Scientist: An arginine on the target faces a cluster of binder aspartates. The target is NA from Lawsonia intracellularis, possibly a single domain, and the starting design is a 79-residue minibinder.

Target: MDRELIKKVLGLIIKNFREEQGLSRYIVAKESGLDSSWLRRLEDGKSGIRTETLILIARGLKLPAATIITKIEQALENPDAWLANYRTTSDSI

Starting design: SSEKIKRVLEAFLKAVKELGGILDADEIVKVFEKFMKSADEDDSEDDLVDDLVDEMSKYVGDDEVIMEIYKGMKELLKQ

A model of the two together, with the target as the first chain:
């Protein structure tokens, strides 16, 4: 499994949860105890995530970590397909 | 895509003006200068909103105000 592809999919999942809740990157990073520019790199797929950091992000999103993990597991069954579908349904091209 | 950047900047100014008194003119100029240095035409409108809000947060310490600006911009840009 391509590690760079996994990071991209994971970052987009985090970003999607945040935007669906109407929360700015600044607020989620602050509530997670994380740096906002680091959260941007994560959402852009340029950084991996450790388990403890995922828990902190879930706290900032006010979601159970299990909710986020379930979405991640589903996406990772076929990350290329997930990413292709994401691009066609979320962008106003 | 320069239109996208313009839309985001206009939404920001309108949201800030509506709240009144949260940034002075010098602070707005500093925010715009920094934002324009990093703004990428390939970034989504949502990314540009977050970048602007992120820069604004350096001059505004009230999280409720920051979220009001964010929500206001997102609402204005729906149209």
């Amino acid at each position: 499994m391509d590690r760079e592809l996994i990071k991209k999919v994971l970052g987009l999942i985090i970003k999607n949860f945040r935007e669906e809740q109407g929360l700015s990157r600044y607020i989620v990073a602050k509530e997670s105890g994380l740096d906002s520019s680091w959260l941007r790199r994560l959402e852009d797929g340029k950084s991996g995530i450790r388990t403890e950091t995922l828990i902190l992000i879930a706290r900032g999103l006010k979601l159970p970590a299990a909710t986020i993990i379930t979405k991640i597991e589903q996406a990772l069954e076929n990350p290329d397909a997930w990413l292709a579908n994401y691009r066609t349904t979320s962008d106003s091209i | 895509s320069s239109e996208k950047i313009k839309r985001v900047l206009e939404a920001f100014l309108k949201a800030v003006k509506e709240l009144g008194g949260i940034l002075d003119a010098d602070e707005i100029v500093k925010v715009f200068e920094k934002f324009m240095k990093s703004a990428d035409e390939d970034d989504s409108e949502d990314d540009l909103v977050d970048d602007l809000v992120d820069e604004m947060s350096k001059y505004v310490g009230d999280d409720e105000v920051i979220m009001e600006i964010y929500k206001g911009m997102k609402e204005l840009l729906k149209q």

Colleague: That arginine is R25, and the binder approaches it and its neighbours with helices 3 and 4. Every structure and outcome here is a computer prediction, with nothing measured.

Scientist: What does D to Q at position 50, in helix 3, do?

Colleague: It is predicted to bind more weakly than the starting design, our parent sequence. D50 forms a salt bridge with target R18 and a hydrogen bond to the R25 backbone. Glutamine has no reliable pose, but losing the charge probably costs more than easing repulsion from target E19 gains.

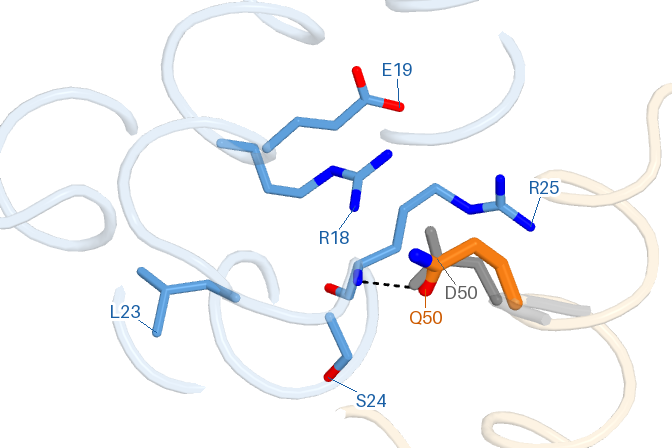
D to Q at position 50 near target R18, E19 and R25, with the old side chain gray, the new one orange and target residues blue. Throughout, dashed lines are the polar contacts of just the one model drawn; some don't hold up in repeat predictions, and the text doesn't count them.

Scientist: And D to I at position 51 with S to E at position 57?

Colleague: The modelled interaction gets weaker. In helix 3, D51 pairs with target R25 and R40, while S57 rests against target Y26. The new placement is uncertain. Isoleucine cannot form salt bridges, though either swap could be responsible.

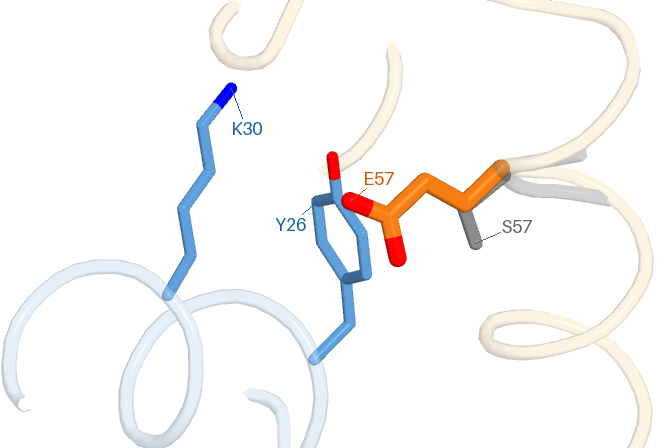
S to E at position 57, overlaid on the earlier pose beside target Y26 and K30.

Scientist: How about D to Q at position 51 with K to E at position 71?

Colleague: This scores below the parent sequence too, with no dependable pose. K71, in helix 4, only grazes target G22. Both designs that neutralize D51 lose ground, suggesting the arginines favor an acid, though neither isolates it.

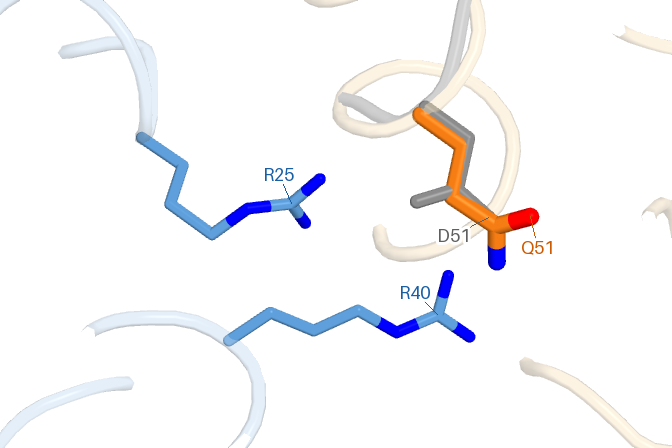
D to Q at position 51, overlaid on the earlier pose beside target R25 and R40.

Scientist: What about D to A at position 46 and D to T at position 63?

Colleague: Predicted binding is about unchanged. In helix 3, alanine removes an acid beside target E19. In helix 4, threonine keeps contact with target I27 but gives up the Y26 hydrogen bond and K30 salt bridge. Those may matter little, or the swaps may cancel.

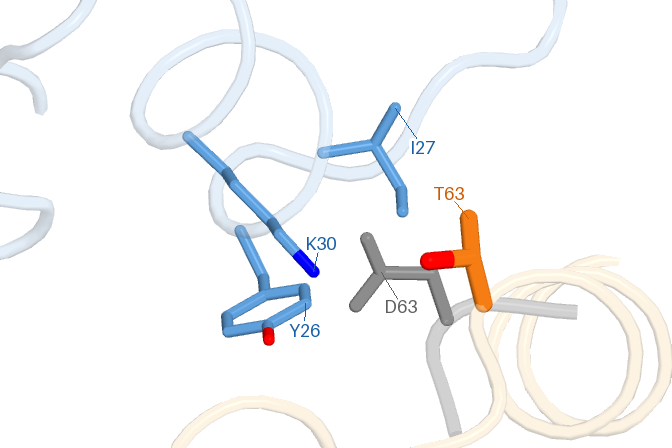
D to T at position 63, with target Y26, I27 and K30.

Scientist: Suppose we take D to W at position 63 and M to Y at position 67?

Colleague: That is expected to be a much weaker binder. M67, in helix 4, lies against target L23 and I27, and D63 also touches I27. Two bulky rings might crowd this patch, but there is no trustworthy pose to confirm it.

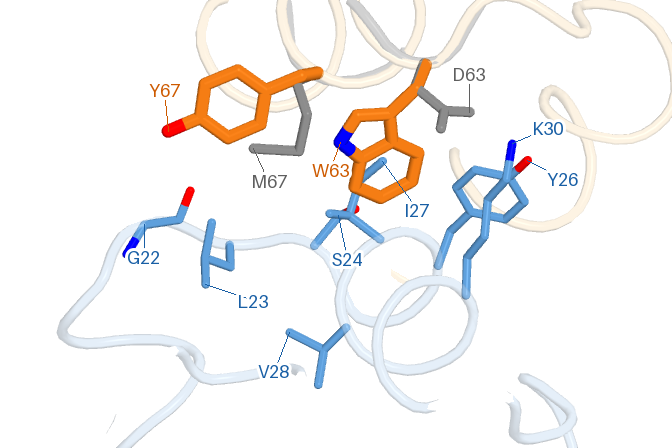
D to W at position 63 and M to Y at position 67, overlaid on the earlier pose near target L23, Y26 and I27.

Scientist: And D to T at position 46 with D to E at position 47, both in helix 3?

Colleague: It scores level with the parent sequence. T46 hydrogen-bonds to target E19 and touches I93. E47 retains aspartate's salt bridge to target K15 but still sits near the acidic target D44. Binder D63 loses its bond to Y26, perhaps offsetting any gain.

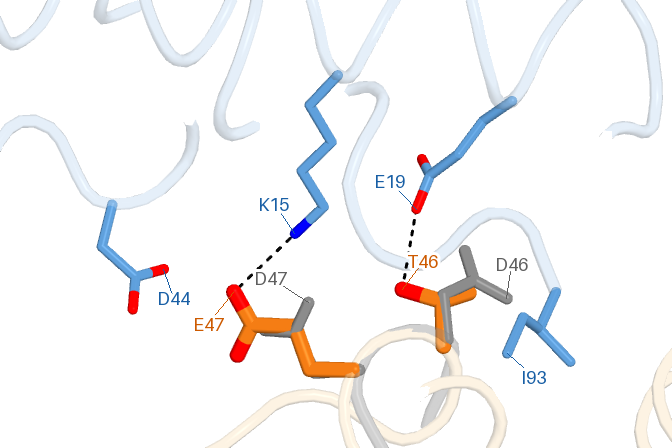
D to T at position 46 and D to E at position 47, with target K15, E19, D44 and I93.

Scientist: What follows from D to E at position 43 and D to S at position 50?

Colleague: Weaker predicted binding, and an unresolved pose. Binder D43, in a loop, pairs with target R40, and glutamate preserves that charge. Serine removes the charge facing R18, which makes it the likelier cause given the earlier glutamine result.

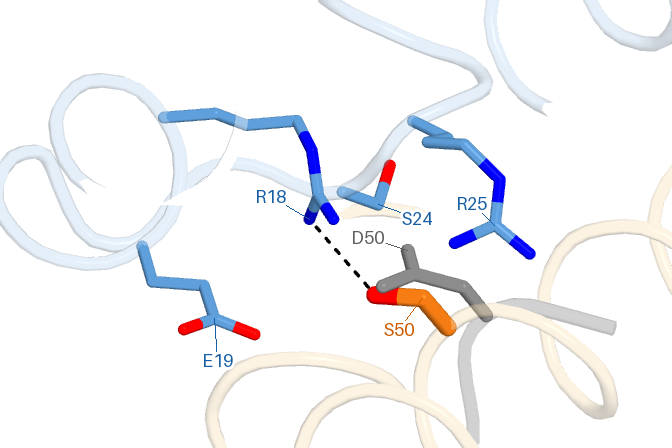
D to S at position 50, with target R18, E19 and R25.

Scientist: How do D to N at position 54 and I to V at position 66 fare?

Colleague: They score below the parent sequence. D54, in helix 3, pairs with target R25 and hydrogen-bonds to S36, while I66, in helix 4, leans on target Y26. The pose is unreliable, but losing charge or hydrophobic reach could each hurt.

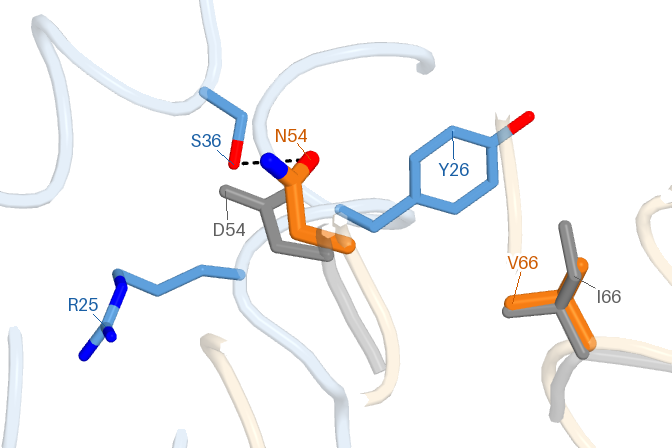
D to N at position 54 and I to V at position 66, with target R25, Y26 and S36.

Scientist: And D to R at position 54 with I to P at position 66?

Colleague: The modelled interaction gets far weaker, with no credible placement. Arginine would put a positive charge against target R25, and proline tends to disrupt helices. Either could explain it, and the starting design remains the parent sequence.

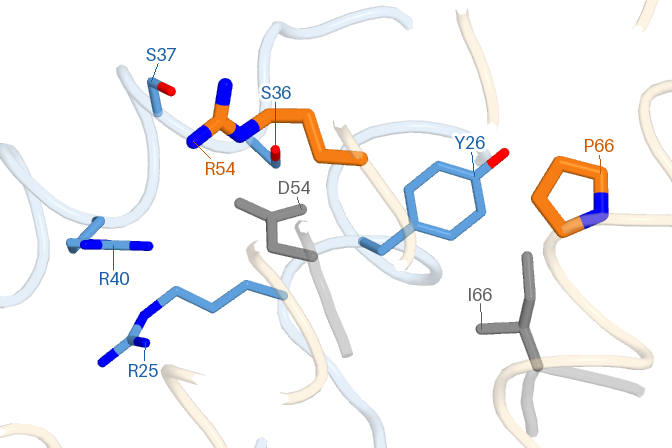
D to R at position 54 and I to P at position 66, with target R25, Y26 and S36.

Scientist: What about M to Q at position 67 with K to R at position 71?

Colleague: This is predicted to bind much more tightly and becomes the parent sequence. Q67 keeps methionine's contact with target I27 while hydrogen-bonding to the S24 side chain and the backbone of G22 and S24. R71 bonds to the G22 backbone, and binder K74 gains a salt bridge with target E19. The loop's exposed backbone apparently suits polar partners.

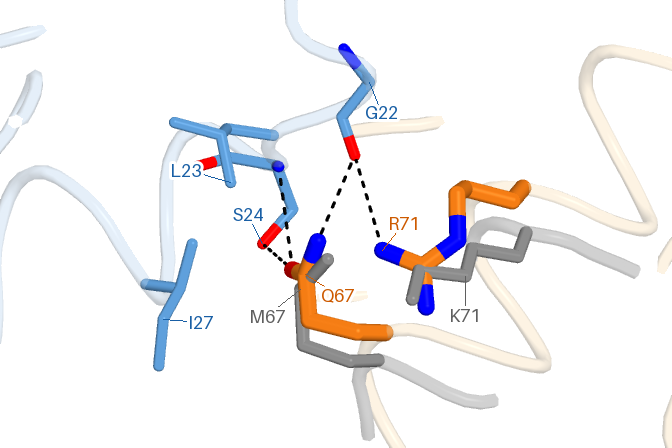
M to Q at position 67 and K to R at position 71, with target G22, L23, S24 and I27.

Scientist: Then V to A at position 53 with Q to M at position 67?

Colleague: It scores far below the parent sequence and lacks a convincing pose. V53, in helix 3, only brushes target S24 and Y26. Methionine cannot reproduce glutamine's hydrogen bonds, which points to Q67, although alanine might also loosen the binder's own packing.

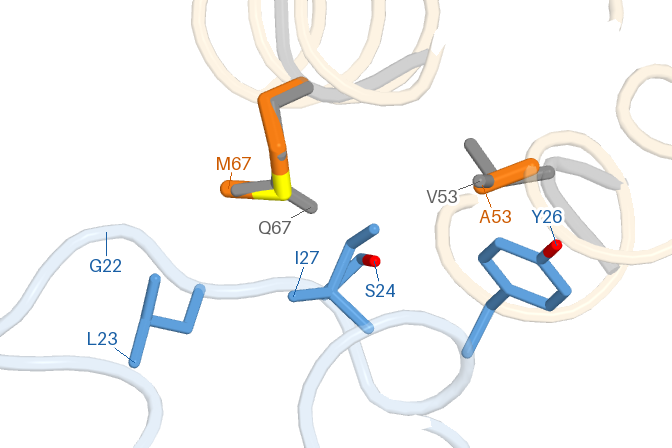
V to A at position 53 and Q to M at position 67, with target G22, S24, Y26 and I27.

Scientist: What does K to R at position 74, in helix 4, do alone?

Colleague: The modelled interaction barely changes. Lysine's salt bridge with target E19 gives way to packing and a hydrogen bond to that residue's backbone, seemingly an even trade. The parent sequence stays.

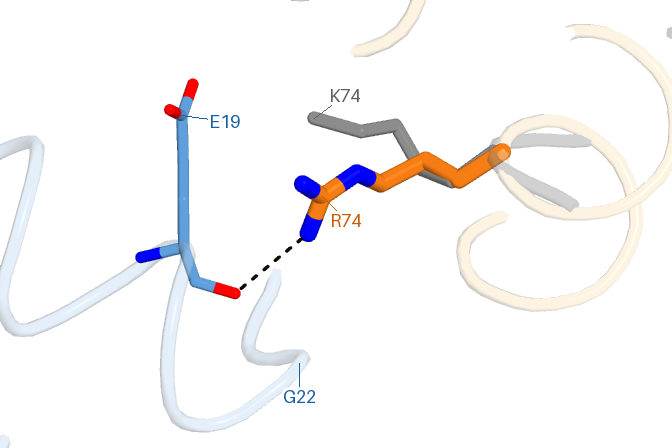
K to R at position 74, with target E19 and G22.

Scientist: And D to S at position 46 together with K to R at position 74?

Colleague: That is expected to be a stronger binder, and both swaps carry forward. Serine replaces an acid beside target E19 with hydrogen bonds to K15 and E19. R74 now forms a salt bridge with E19, and both residues touch target I93, as do binder E45 and L77. Since R74 alone is neutral, serine seems to make the difference, possibly in cooperation with it.

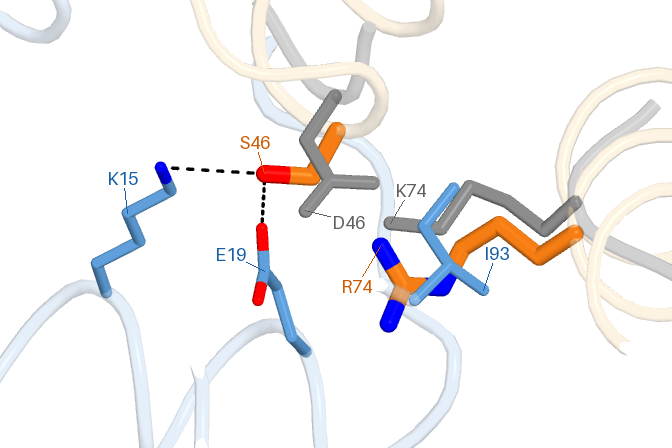
D to S at position 46 and K to R at position 74, with target K15, E19 and I93.

Scientist: How about D to W at position 47?

Colleague: It is predicted to bind more tightly and becomes the parent sequence. The salt bridge to target K15 goes, but so does the like charge near target D44. Tryptophan lies across target K15, R40, E43 and D44, whose mixed charges may suit a broad neutral ring. Binder S44 gains hydrogen bonds to target D91, although S46 loses its bond to E19 and E45 leaves I93.

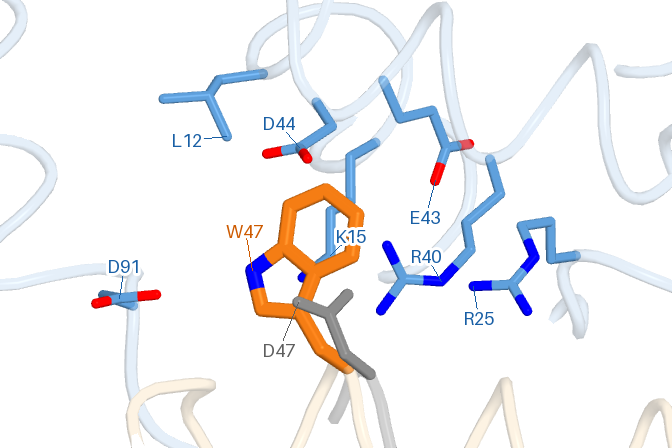
D to W at position 47, with target K15, R40, E43 and D44.

Scientist: What about Y to R at position 70 and R to E at position 74?

Colleague: Predicted binding is far weaker, and the pose is uncertain. Y70, in helix 4, covers target G22, L23 and S24 and bonds to the L23 backbone. Arginine lacks that ring, while E74 would face the like-charged target E19. Both could contribute.

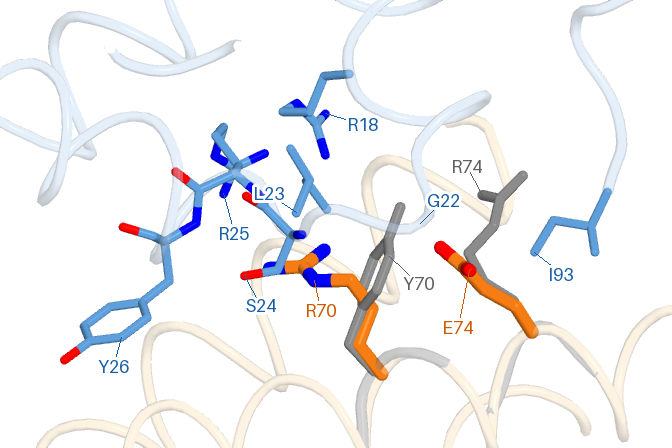
Y to R at position 70 and R to E at position 74, overlaid on the earlier pose near target G22, L23, S24 and I93.

Scientist: And S to I at position 46 with R to S at position 71?

Colleague: This scores below the parent sequence. Isoleucine rests on target E19, losing serine's K15 hydrogen bond and I93 contact. S71 hardly reaches target G22, and binder S44 loses its bonds to target D91. New contacts elsewhere, including W47 bonding to target E43, apparently fail to compensate.

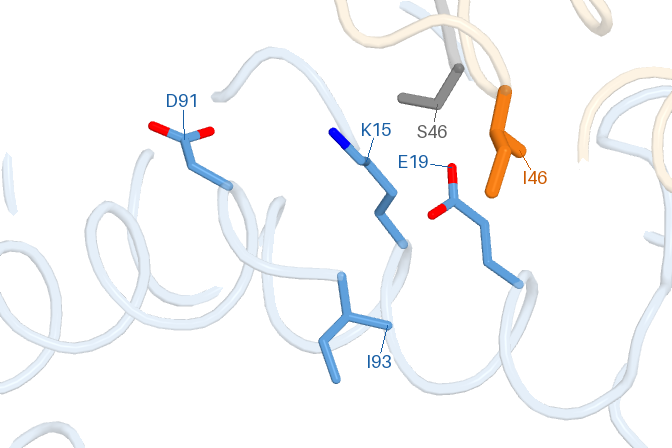
S to I at position 46, with target K15, E19, D91 and I93.

Scientist: What does D to M at position 63 do?

Colleague: The modelled interaction holds about steady, so D63 stays. Methionine still lies against target I27 and K30. It gives up the Y26 hydrogen bond and K30 salt bridge but removes an acid near target E31, which may balance things.

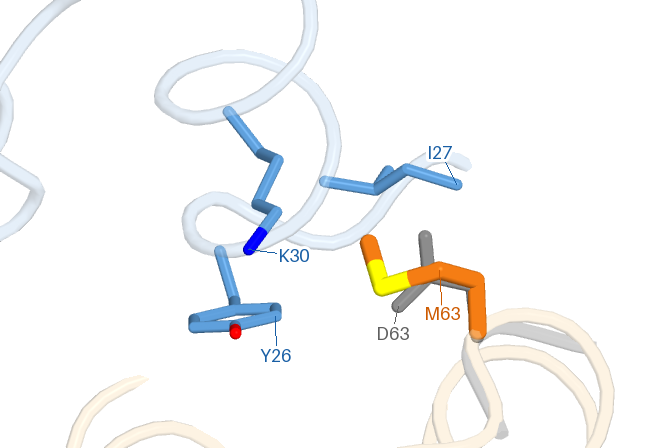
D to M at position 63, with target Y26, I27 and K30.

Scientist: And R to N at position 71?

Colleague: It scores about the same, so R71 is retained. Asparagine preserves the packing and backbone hydrogen bond at target G22, suggesting that a positive charge is unnecessary here.

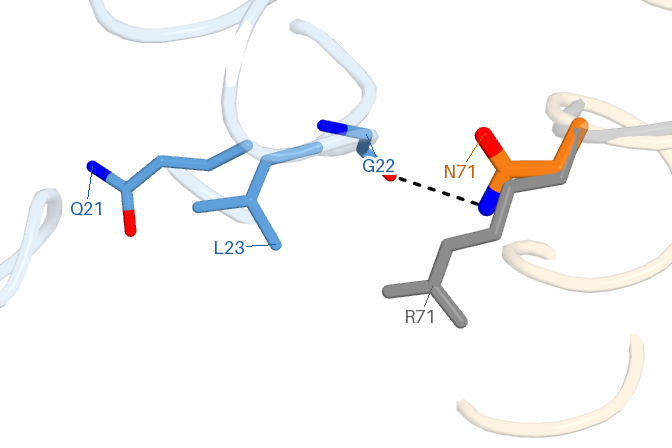
R to N at position 71, with target Q21, G22 and L23.

Scientist: Which design comes out best overall?

Colleague: The one carrying S46, W47, Q67, R71 and R74. It is predicted to bind much more tightly than the start, with a confidently modelled interface.

Final design: SSEKIKRVLEAFLKAVKELGGILDADEIVKVFEKFMKSADEDDSESWLVDDLVDEMSKYVGDDEVIQEIYRGMRELLKQ

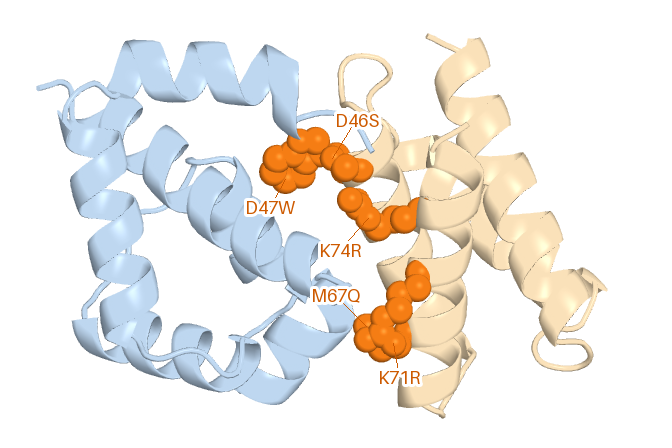
The final complex, with the target pale blue, the binder pale orange and side chains that differ from the start as orange spheres.

Scientist: So what does this target want from a binder?

Colleague: The predictions favor acids at binder positions 50, 51 and 54, facing target R18, R25 and R40. Along the target's G22 to S24 loop, they favor glutamine at 67, tyrosine at 70 and a hydrogen-bond donor that reaches G22 from 71. Near target K15 and E19, they favor a small serine at 46, a broad tryptophan at 47 and a basic residue at 74. Position 63 is tolerant, accepting methionine.

They disfavor removing the central acids, facing R25 or E19 with a newly introduced like charge, proline in helix 4, and bulky rings at 63 and 67 together. Many of these lessons rest on paired swaps, so they are less certain than those for positions 47 and 50.